# Tuning a nanobody against a Meiothermus PIN-family protein

The surface this nanobody covered was made of short helical stretches and neighbouring loops, with hydrophobic side chains among polar and charged ones. It belongs to a putative PIN-family toxin from a Meiothermus toxin-antitoxin system, and the sequence may represent one domain.

Target: MRIVLDTNVFVSSLLSKPGSTTRRIRKAWEKGAFEVCTSEYQIEEIRRILNEKFRVLTTTSERAELIAEIRKACILIEPKQKRGLSKDEDDNPLLDLAVEAGAQYMVSGDEHVVSVKHKRLKILTPAQFLEQIKQSL

Starting nanobody: QVQLVESGGGLVRTGGSLRLSCAASGSGVILDSTKWYRQAPGLQREWIATIEADGTVKYASSVEGRFTGSRENEETVYLYLNNLEPEDTAVYYCEVRDFADSRRYWGQGTQVTVSS

Predicted structure:
């Protein structure tokens, strides 16, 4: 099963308290419950957000370890086609990634992203996705 | 559901100090930005401070130099109210943007009363 995680899901998985929804999703990924696809664009966005918005709430080691895990364990996809699936153009790079990767799910807390409809891609909140995979754990 | 709680209000004398908190504990919220407002009886709600995710703070001129905002952790910010005057009497509210869902949430408010 291939999925795409919204950038904020990755960042939240580092910042949130143990047992949170996004930490549980990250632990399931680390245990091999599903495959995560990413792009260089998303990796740089994660790095920028951690260093600019959350530098004081994280250590340099924590930020580097997350980026290294993503580079080592994610499937790197570079989308070639812009599809305009969302009216909010800032969402489209990740949506294009998800479609190009053939992802079954994209996981996002953002209502603009979750409202996007696509024939083969299901977009779920973190809580909905965790419920979706509950029986596979 | 996000539950946002302001606390730390109370009754103080002129020249006194209070620490207000804005907390989203138990909800999994990560604060992106937090705005503080106040509303005195019969007046419109007044913006007084913005605490950004990176800890930078902007103030309205009416409180600059007396109030100090800070980020405590991913779920909590503080507003330190110093050298309080009777004109600071109001209900104080925070509005937060949740990093995870990009939605804005309001708390129910905390009363600050400054006596002469």
């Amino acid at each position: 099963m291939r999925i795409v995680l919204d950038t904020n899901v990755f960042v939240s998985s580092l910042l949130s308290k143990p047992g949170s929804t996004t930490r549980r999703i990250r632990k399931a990924w680390e245990k091999g419950a599903f495959e995560v696809c990413t792009s260089e664009y998303q990796i740089e966005e994660i790095r920028r957000i951690l260093n600019e918005k959350f530098r004081v709430l994280t250590t340099t080691s924590e930020r580097a370890e997350l980026i290294a895990e993503i580079r080592k364990a994610c499937i790197l996809i570079e989308p070639k086609q812009k599809r305009g699936l969302s009216k909010d153009e800032d969402d489209n790079p990740l949506l294009d990634l998800a479609v190009e990767a053939g992802a079954q799910y994209m996981v996002s807390g953002d209502e603009h992203v979750v409202s996007v409809k696509h024939k083969r891609l299901k977009i779920l909140t973190p809580a909905q996705f965790l419920e979706q995979i509950k029986q596979s754990l | 559901q996000v539950q946002l709680v302001e606390s730390g209000g109370g009754l103080v004398r002129t020249g006194g100090s209070l620490r207000l908190s804005c907390a989203a504990s138990g909800s999994g919220v990560i604060l992106d930005s937090t705005k503080w407002y106040r509303q005195a009886p019969g007046l419109q709600r007044e913006w007084i401070a913005t605490i950004e995710a990176d800890g930078t703070v902007k103030y309205a001129s009416s409180v600059e130099g007396r109030f100090t905002g800070s980020r405590e952790n991913e779920e909590t910010v503080y507003l330190y109210l110093n050298n309080l005057e009777p004109e600071d009497t109001a209900v104080y509210y925070c509005e937060v943007r949740d990093f995870a869902d990009s939605r804005r949430y309001w708390g129910q408010g905390t009363q600050v009363t400054v006596s002469s």

All structures and effects on binding here were predictions, presumably sensible but never measured. Numbering runs sequentially along each chain, not by an antibody scheme.

At the start, the binder's F99 in CDR3 and I30 in CDR1 made hydrophobic contacts, while its D32, E75 and R103 formed salt bridges with the target's K53, K17 and E111, respectively. Each round made substitutions in the running best and was compared with it.

## CDR3 and the surrounding salt bridges

In round 1, F99L+D101N ranked far worse. The binder's F99 had packed against the target's N8, V11, I49 and F54, with a backbone hydrogen bond to N8, while D101 lay against target G109. The variant could not be placed reliably. Leucine may have filled the ring's space poorly, but the two substitutions could not be separated.

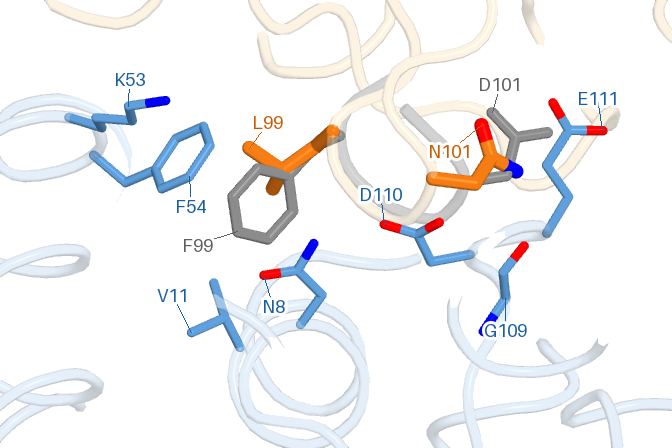
F99L+D101N laid onto the earlier pose near target N8, F54 and G109, with old side chains gray, new ones orange and target residues blue. Only one of the repeated predictions is pictured each time, with dashes for its possible hydrogen bonds; the text goes by what most predictions agree on, which may be fewer bonds.

Round 2, F99L+R103G, was strongly disfavored by the calculation. Besides losing the aromatic ring, it removed the arginine that paired with target E111, and no dependable binding mode emerged. Glycine may also have loosened CDR3.

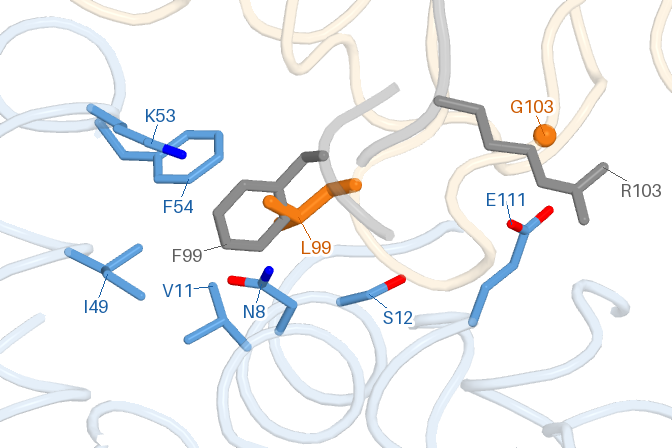
F99L+R103G with target N8, V11, F54 and E111.

D32T+F99I, in round 3, was far inferior by the score, and its placement was uncertain. Threonine lacks the charge that D32 offered target K53, and branched isoleucine cannot mimic a flat ring. Position 99 was now a common suspect, though never changed alone.

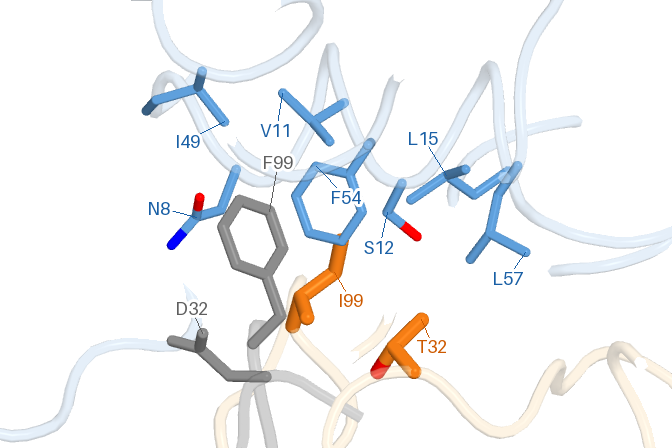
D32T+F99I with target V11, L15, I49 and F54.

Round 4 tested D101T, which ranked about the same. Threonine rested against target G109 as aspartate had, suggesting that this contact needed no negative charge.

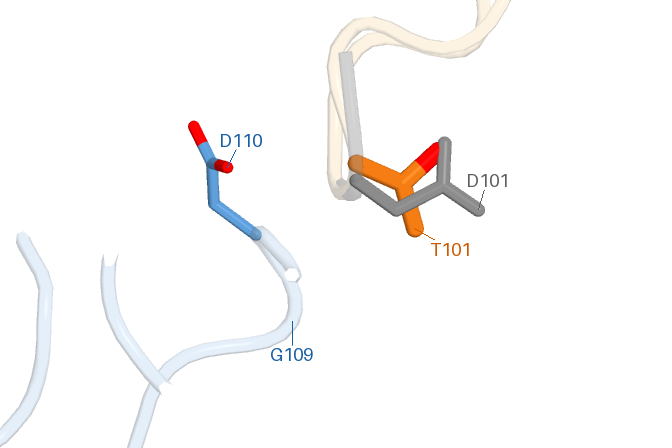
D101T beside target G109 and D110.

For D32R+A100L in round 5, the predicted effect was strongly negative. Arginine replaced the acidic partner of target K53 with a like charge, and leucine enlarged a residue that had only grazed target N8, S12, G109 and D110. Repulsion was plausible, but no trustworthy pose was available to check it. The starting design remained the running best.

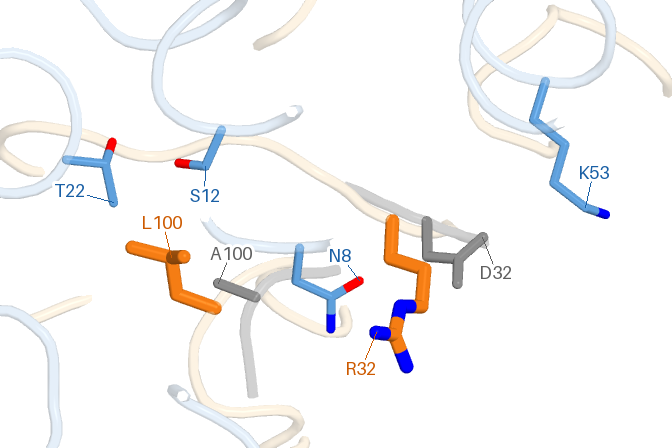
D32R+A100L with target N8, S12, T22 and K53.

## CDR1 and CDR2

In round 6, G28D was favored by the calculation and became the running best. Glycine had made no lasting contact. Aspartate hydrogen-bonded to target S20 and T22, including the T22 backbone, and packed against T21 and T22. The binder's neighbouring S27 also gained a hydrogen bond to T21. A carboxylate accepts hydrogen bonds from hydroxyls and backbone amides, which probably explained its fit here.

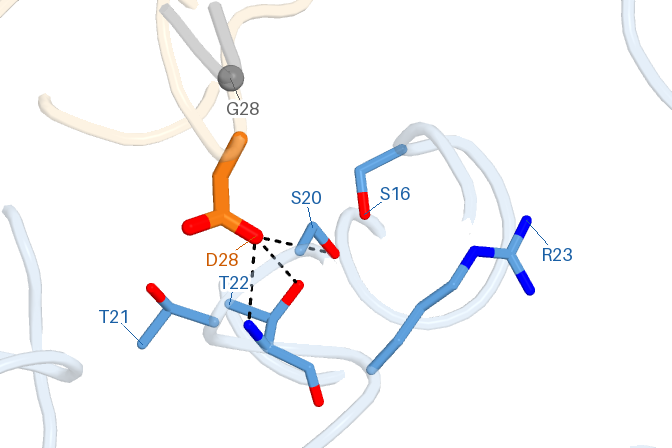
G28D with target S16, S20, T21, T22 and R23.

A53E, in round 7, ranked much worse. This CDR2 alanine had packed against target K53, and with glutamate the complex could not be modelled with confidence. Although an acid beside a lysine looks attractive, the spot may have lacked room for a long, charged side chain.

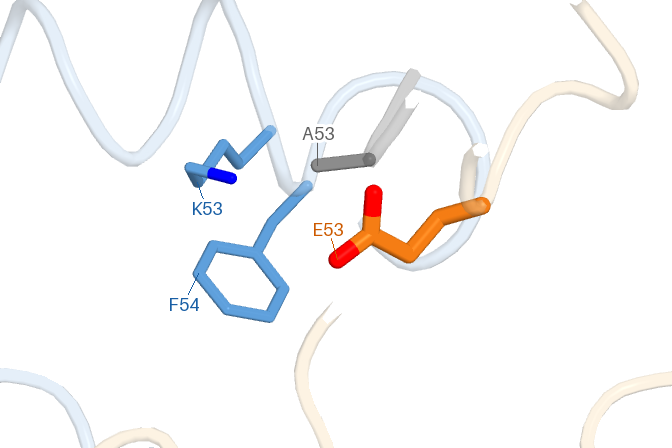
A53E beside target K53 and F54.

Round 8, I30V+D101T, was inferior by the score. The shorter valine kept isoleucine's contacts with target L15 and F54 but lost S12, while T101 settled against target G109, which D101 now only brushed. Since D101T alone had made little difference earlier, the reduced reach at position 30 was the likelier cause.

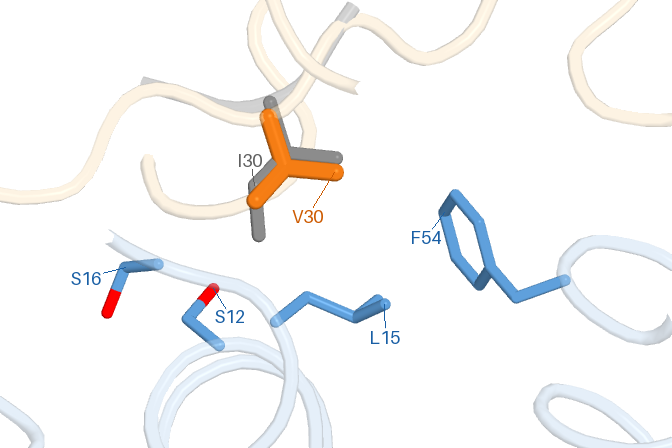
I30V with target S12, L15, S16 and F54.

The predicted effect of S27T+D28S in round 9 was large and negative. S27 had hydrogen-bonded to the side chain and backbone of target T21, and D28 to S20 and T22. Both replacements made only glancing contact. Being polar was evidently not enough: serine is shorter than aspartate and uncharged, and threonine's methyl may have misaligned its hydroxyl.

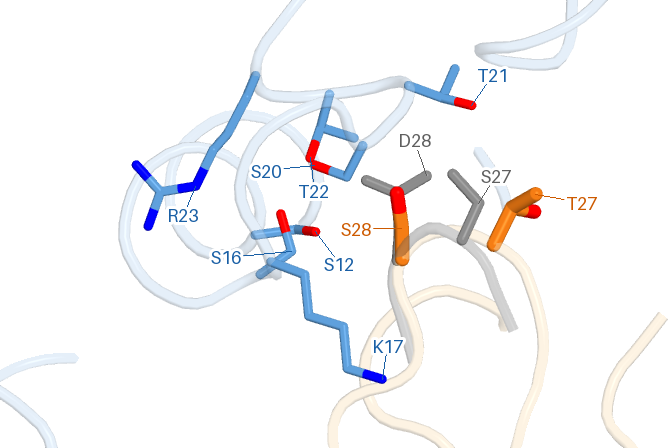
S27T+D28S with target S16, S20, T21 and T22.

## CDR3 between target N8 and D110

In round 10, A100L+R104S was superior by the score, and both substitutions were carried forward. Alanine's backbone hydrogen bond to target N8 gave way to leucine packing against V9, T22 and P126. In CDR1, D28 gained a hydrogen bond to target T21, and I30 reached S16.

Position 104 had no persistent contact before or after, so the added hydrophobic packing was the more plausible explanation, though it was not isolated. The result also cast suspicion on D32R in round 5, where A100L had accompanied it in an earlier background.

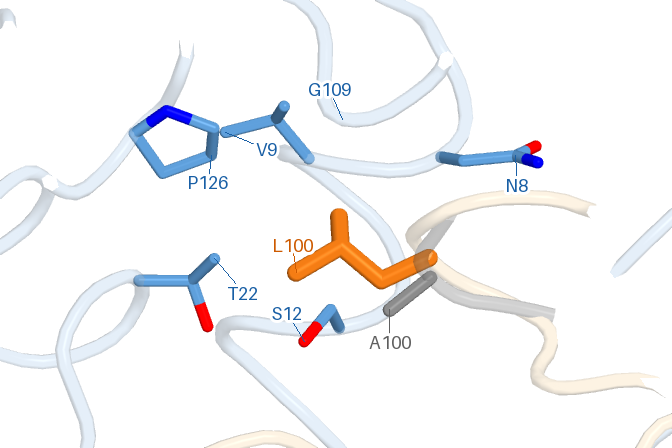
A100L with target N8, V9, T22 and P126.

S27Y+F99Q, in round 11, was heavily disfavored. Bulky tyrosine lost serine's hydrogen bonds to target T21. Glutamine added hydrogen bonds to target N8 and still touched V11 and F54, but no longer reached I49, and the binder's I30 lost contact with F54. The new polar bonds apparently could not make up for the losses in the two loops.

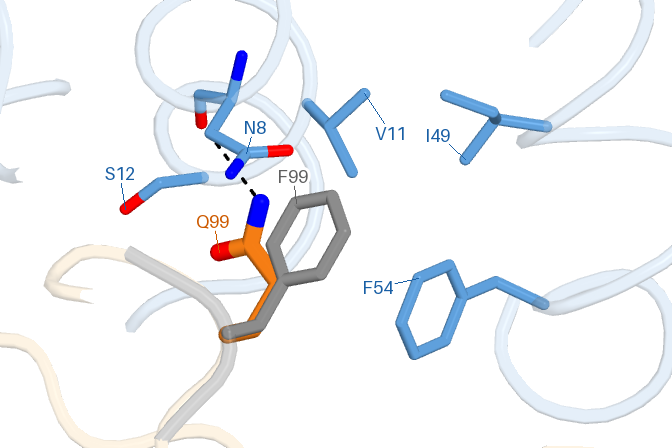
F99Q with target N8, V11, I49 and F54.

Round 12, S102K+S104N, ranked better and became the running best. Serine 102 had hardly met target N8 and D110, whereas lysine packed against D110 and formed a salt bridge with it. Position 104 still had no stable contact. The binder's L100 also gained packing on target N8 and G109, and its framework E74 on L15. A long, positive side chain reaching an acidic residue probably helped, although the two substitutions were only tested together.

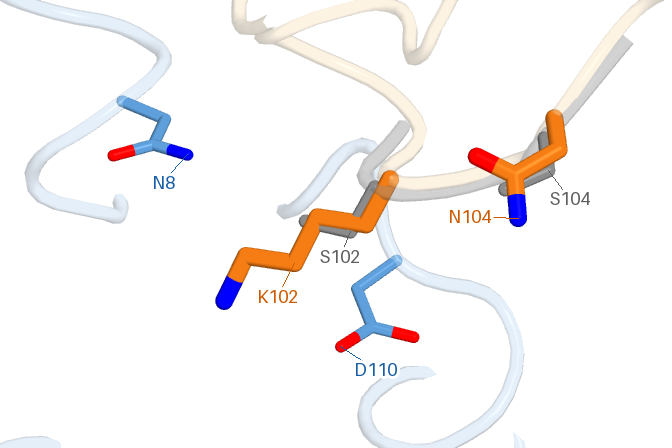
S102K+S104N with target N8 and D110.

D101T returned in round 13 and left the score essentially unchanged, so it was not kept. Aspartate and threonine alike only skimmed target G109 and D110.

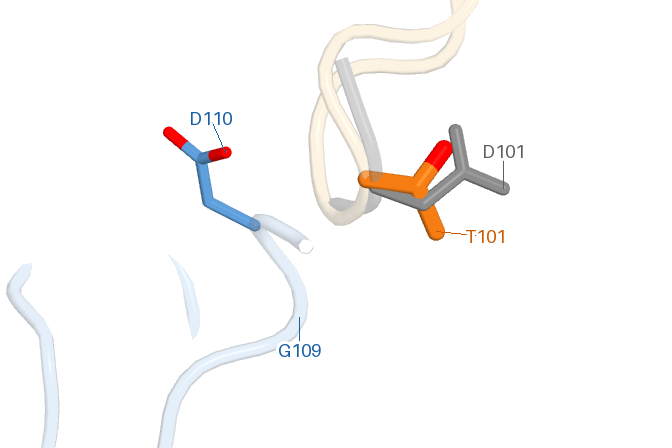
D101T next to target G109 and D110.

In round 14, L100V+D101N had a negative predicted effect. Leucine had packed against target N8, V9, T22 and G109, but valine made only faint contacts. Asparagine at 101 came to rest on G109 without rescuing the design. Valine was probably too short to span the space leucine had filled.

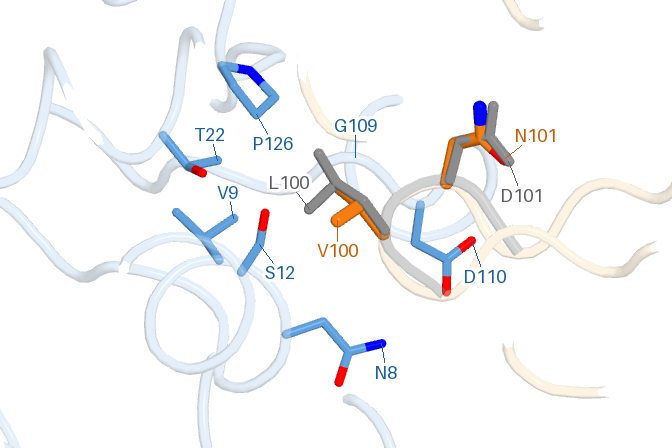
L100V+D101N with target N8, V9, T22 and G109.

The calculation was indifferent to D101S in round 15, and the running best stayed. Serine, like aspartate, scarcely touched target G109 and D110. Elsewhere, the binder's D28 traded a hydrogen bond with target T21 for one with S16, and its D54 lost contact with K53, with no clear net effect.

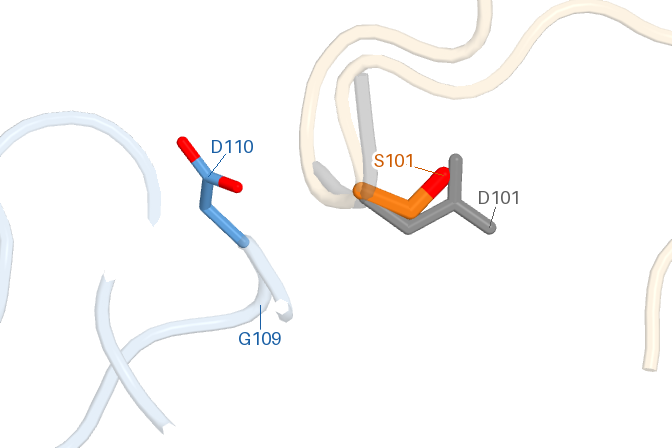
D101S beside target G109 and D110.

Round 16, F99S+D101Y, was greatly inferior by the score. Serine kept the backbone hydrogen bond to target N8 but none of the ring's packing. Tyrosine packed against target G109 and P126, and the binder's I30, E74 and L100 gained contacts, yet S27 lost its hydrogen bonds to target T21 and D28 its bond to S20. Emptying the ring's site may have shifted the binder enough to disturb CDR1, though tyrosine could have contributed.

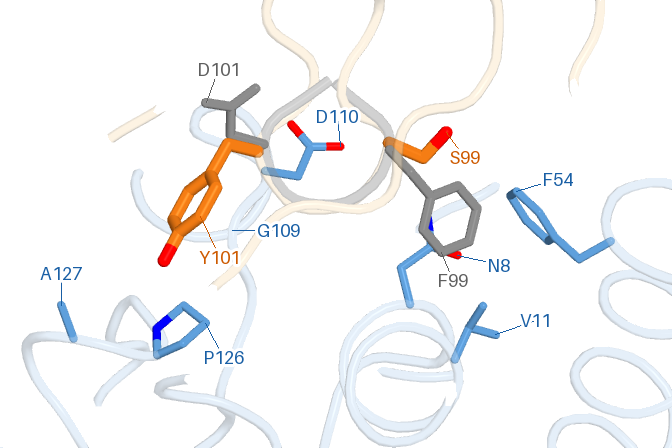
F99S+D101Y with target N8, V11, F54, G109 and P126.

## The whole interface

The overall best came from round 12. It carried G28D, A100L, S102K and R104N relative to the start, ranked far better than that design, and had a confidently predicted interface.

Final nanobody: QVQLVESGGGLVRTGGSLRLSCAASGSDVILDSTKWYRQAPGLQREWIATIEADGTVKYASSVEGRFTGSRENEETVYLYLNNLEPEDTAVYYCEVRDFLDKRNYWGQGTQVTVSS

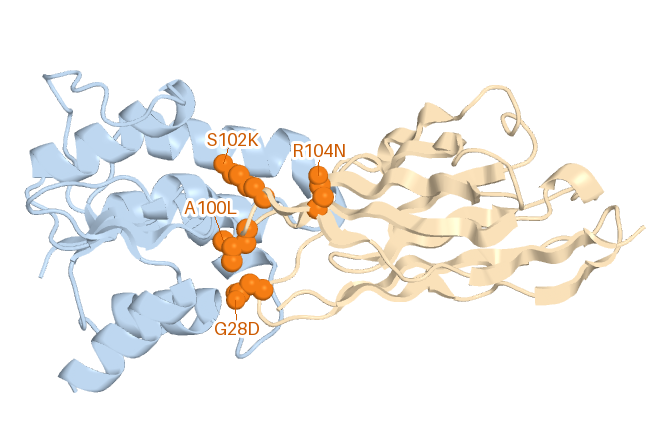
The final complex, with the target pale blue, the binder pale orange and side chains that differ from the start as orange spheres.

The predictions favored a hydrophobic centre: phenylalanine at binder position 99 against target V11, I49 and F54, isoleucine at 30 against L15 and F54, and leucine at 100 reaching V9 and T22. Every variant lacking F99 ranked far worse, although each carried another substitution. Designs with valine at 30 or 100 also fell behind.

Around that centre, they favored serine at 27 and aspartate at 28 for hydrogen bonds to target S20, T21 and T22. The preferred design also matched charges, pairing binder D32, E75, K102 and R103 with target K53, K17, D110 and E111, respectively. Position 101 tolerated aspartate, threonine or serine, and position 104 made no steady contact.

The calculations argued against shrinking the hydrophobic side chains, disturbing the CDR1 hydrogen bonds, removing or reversing the paired charges, and replacing the small A53 with glutamate merely because a target lysine lies nearby.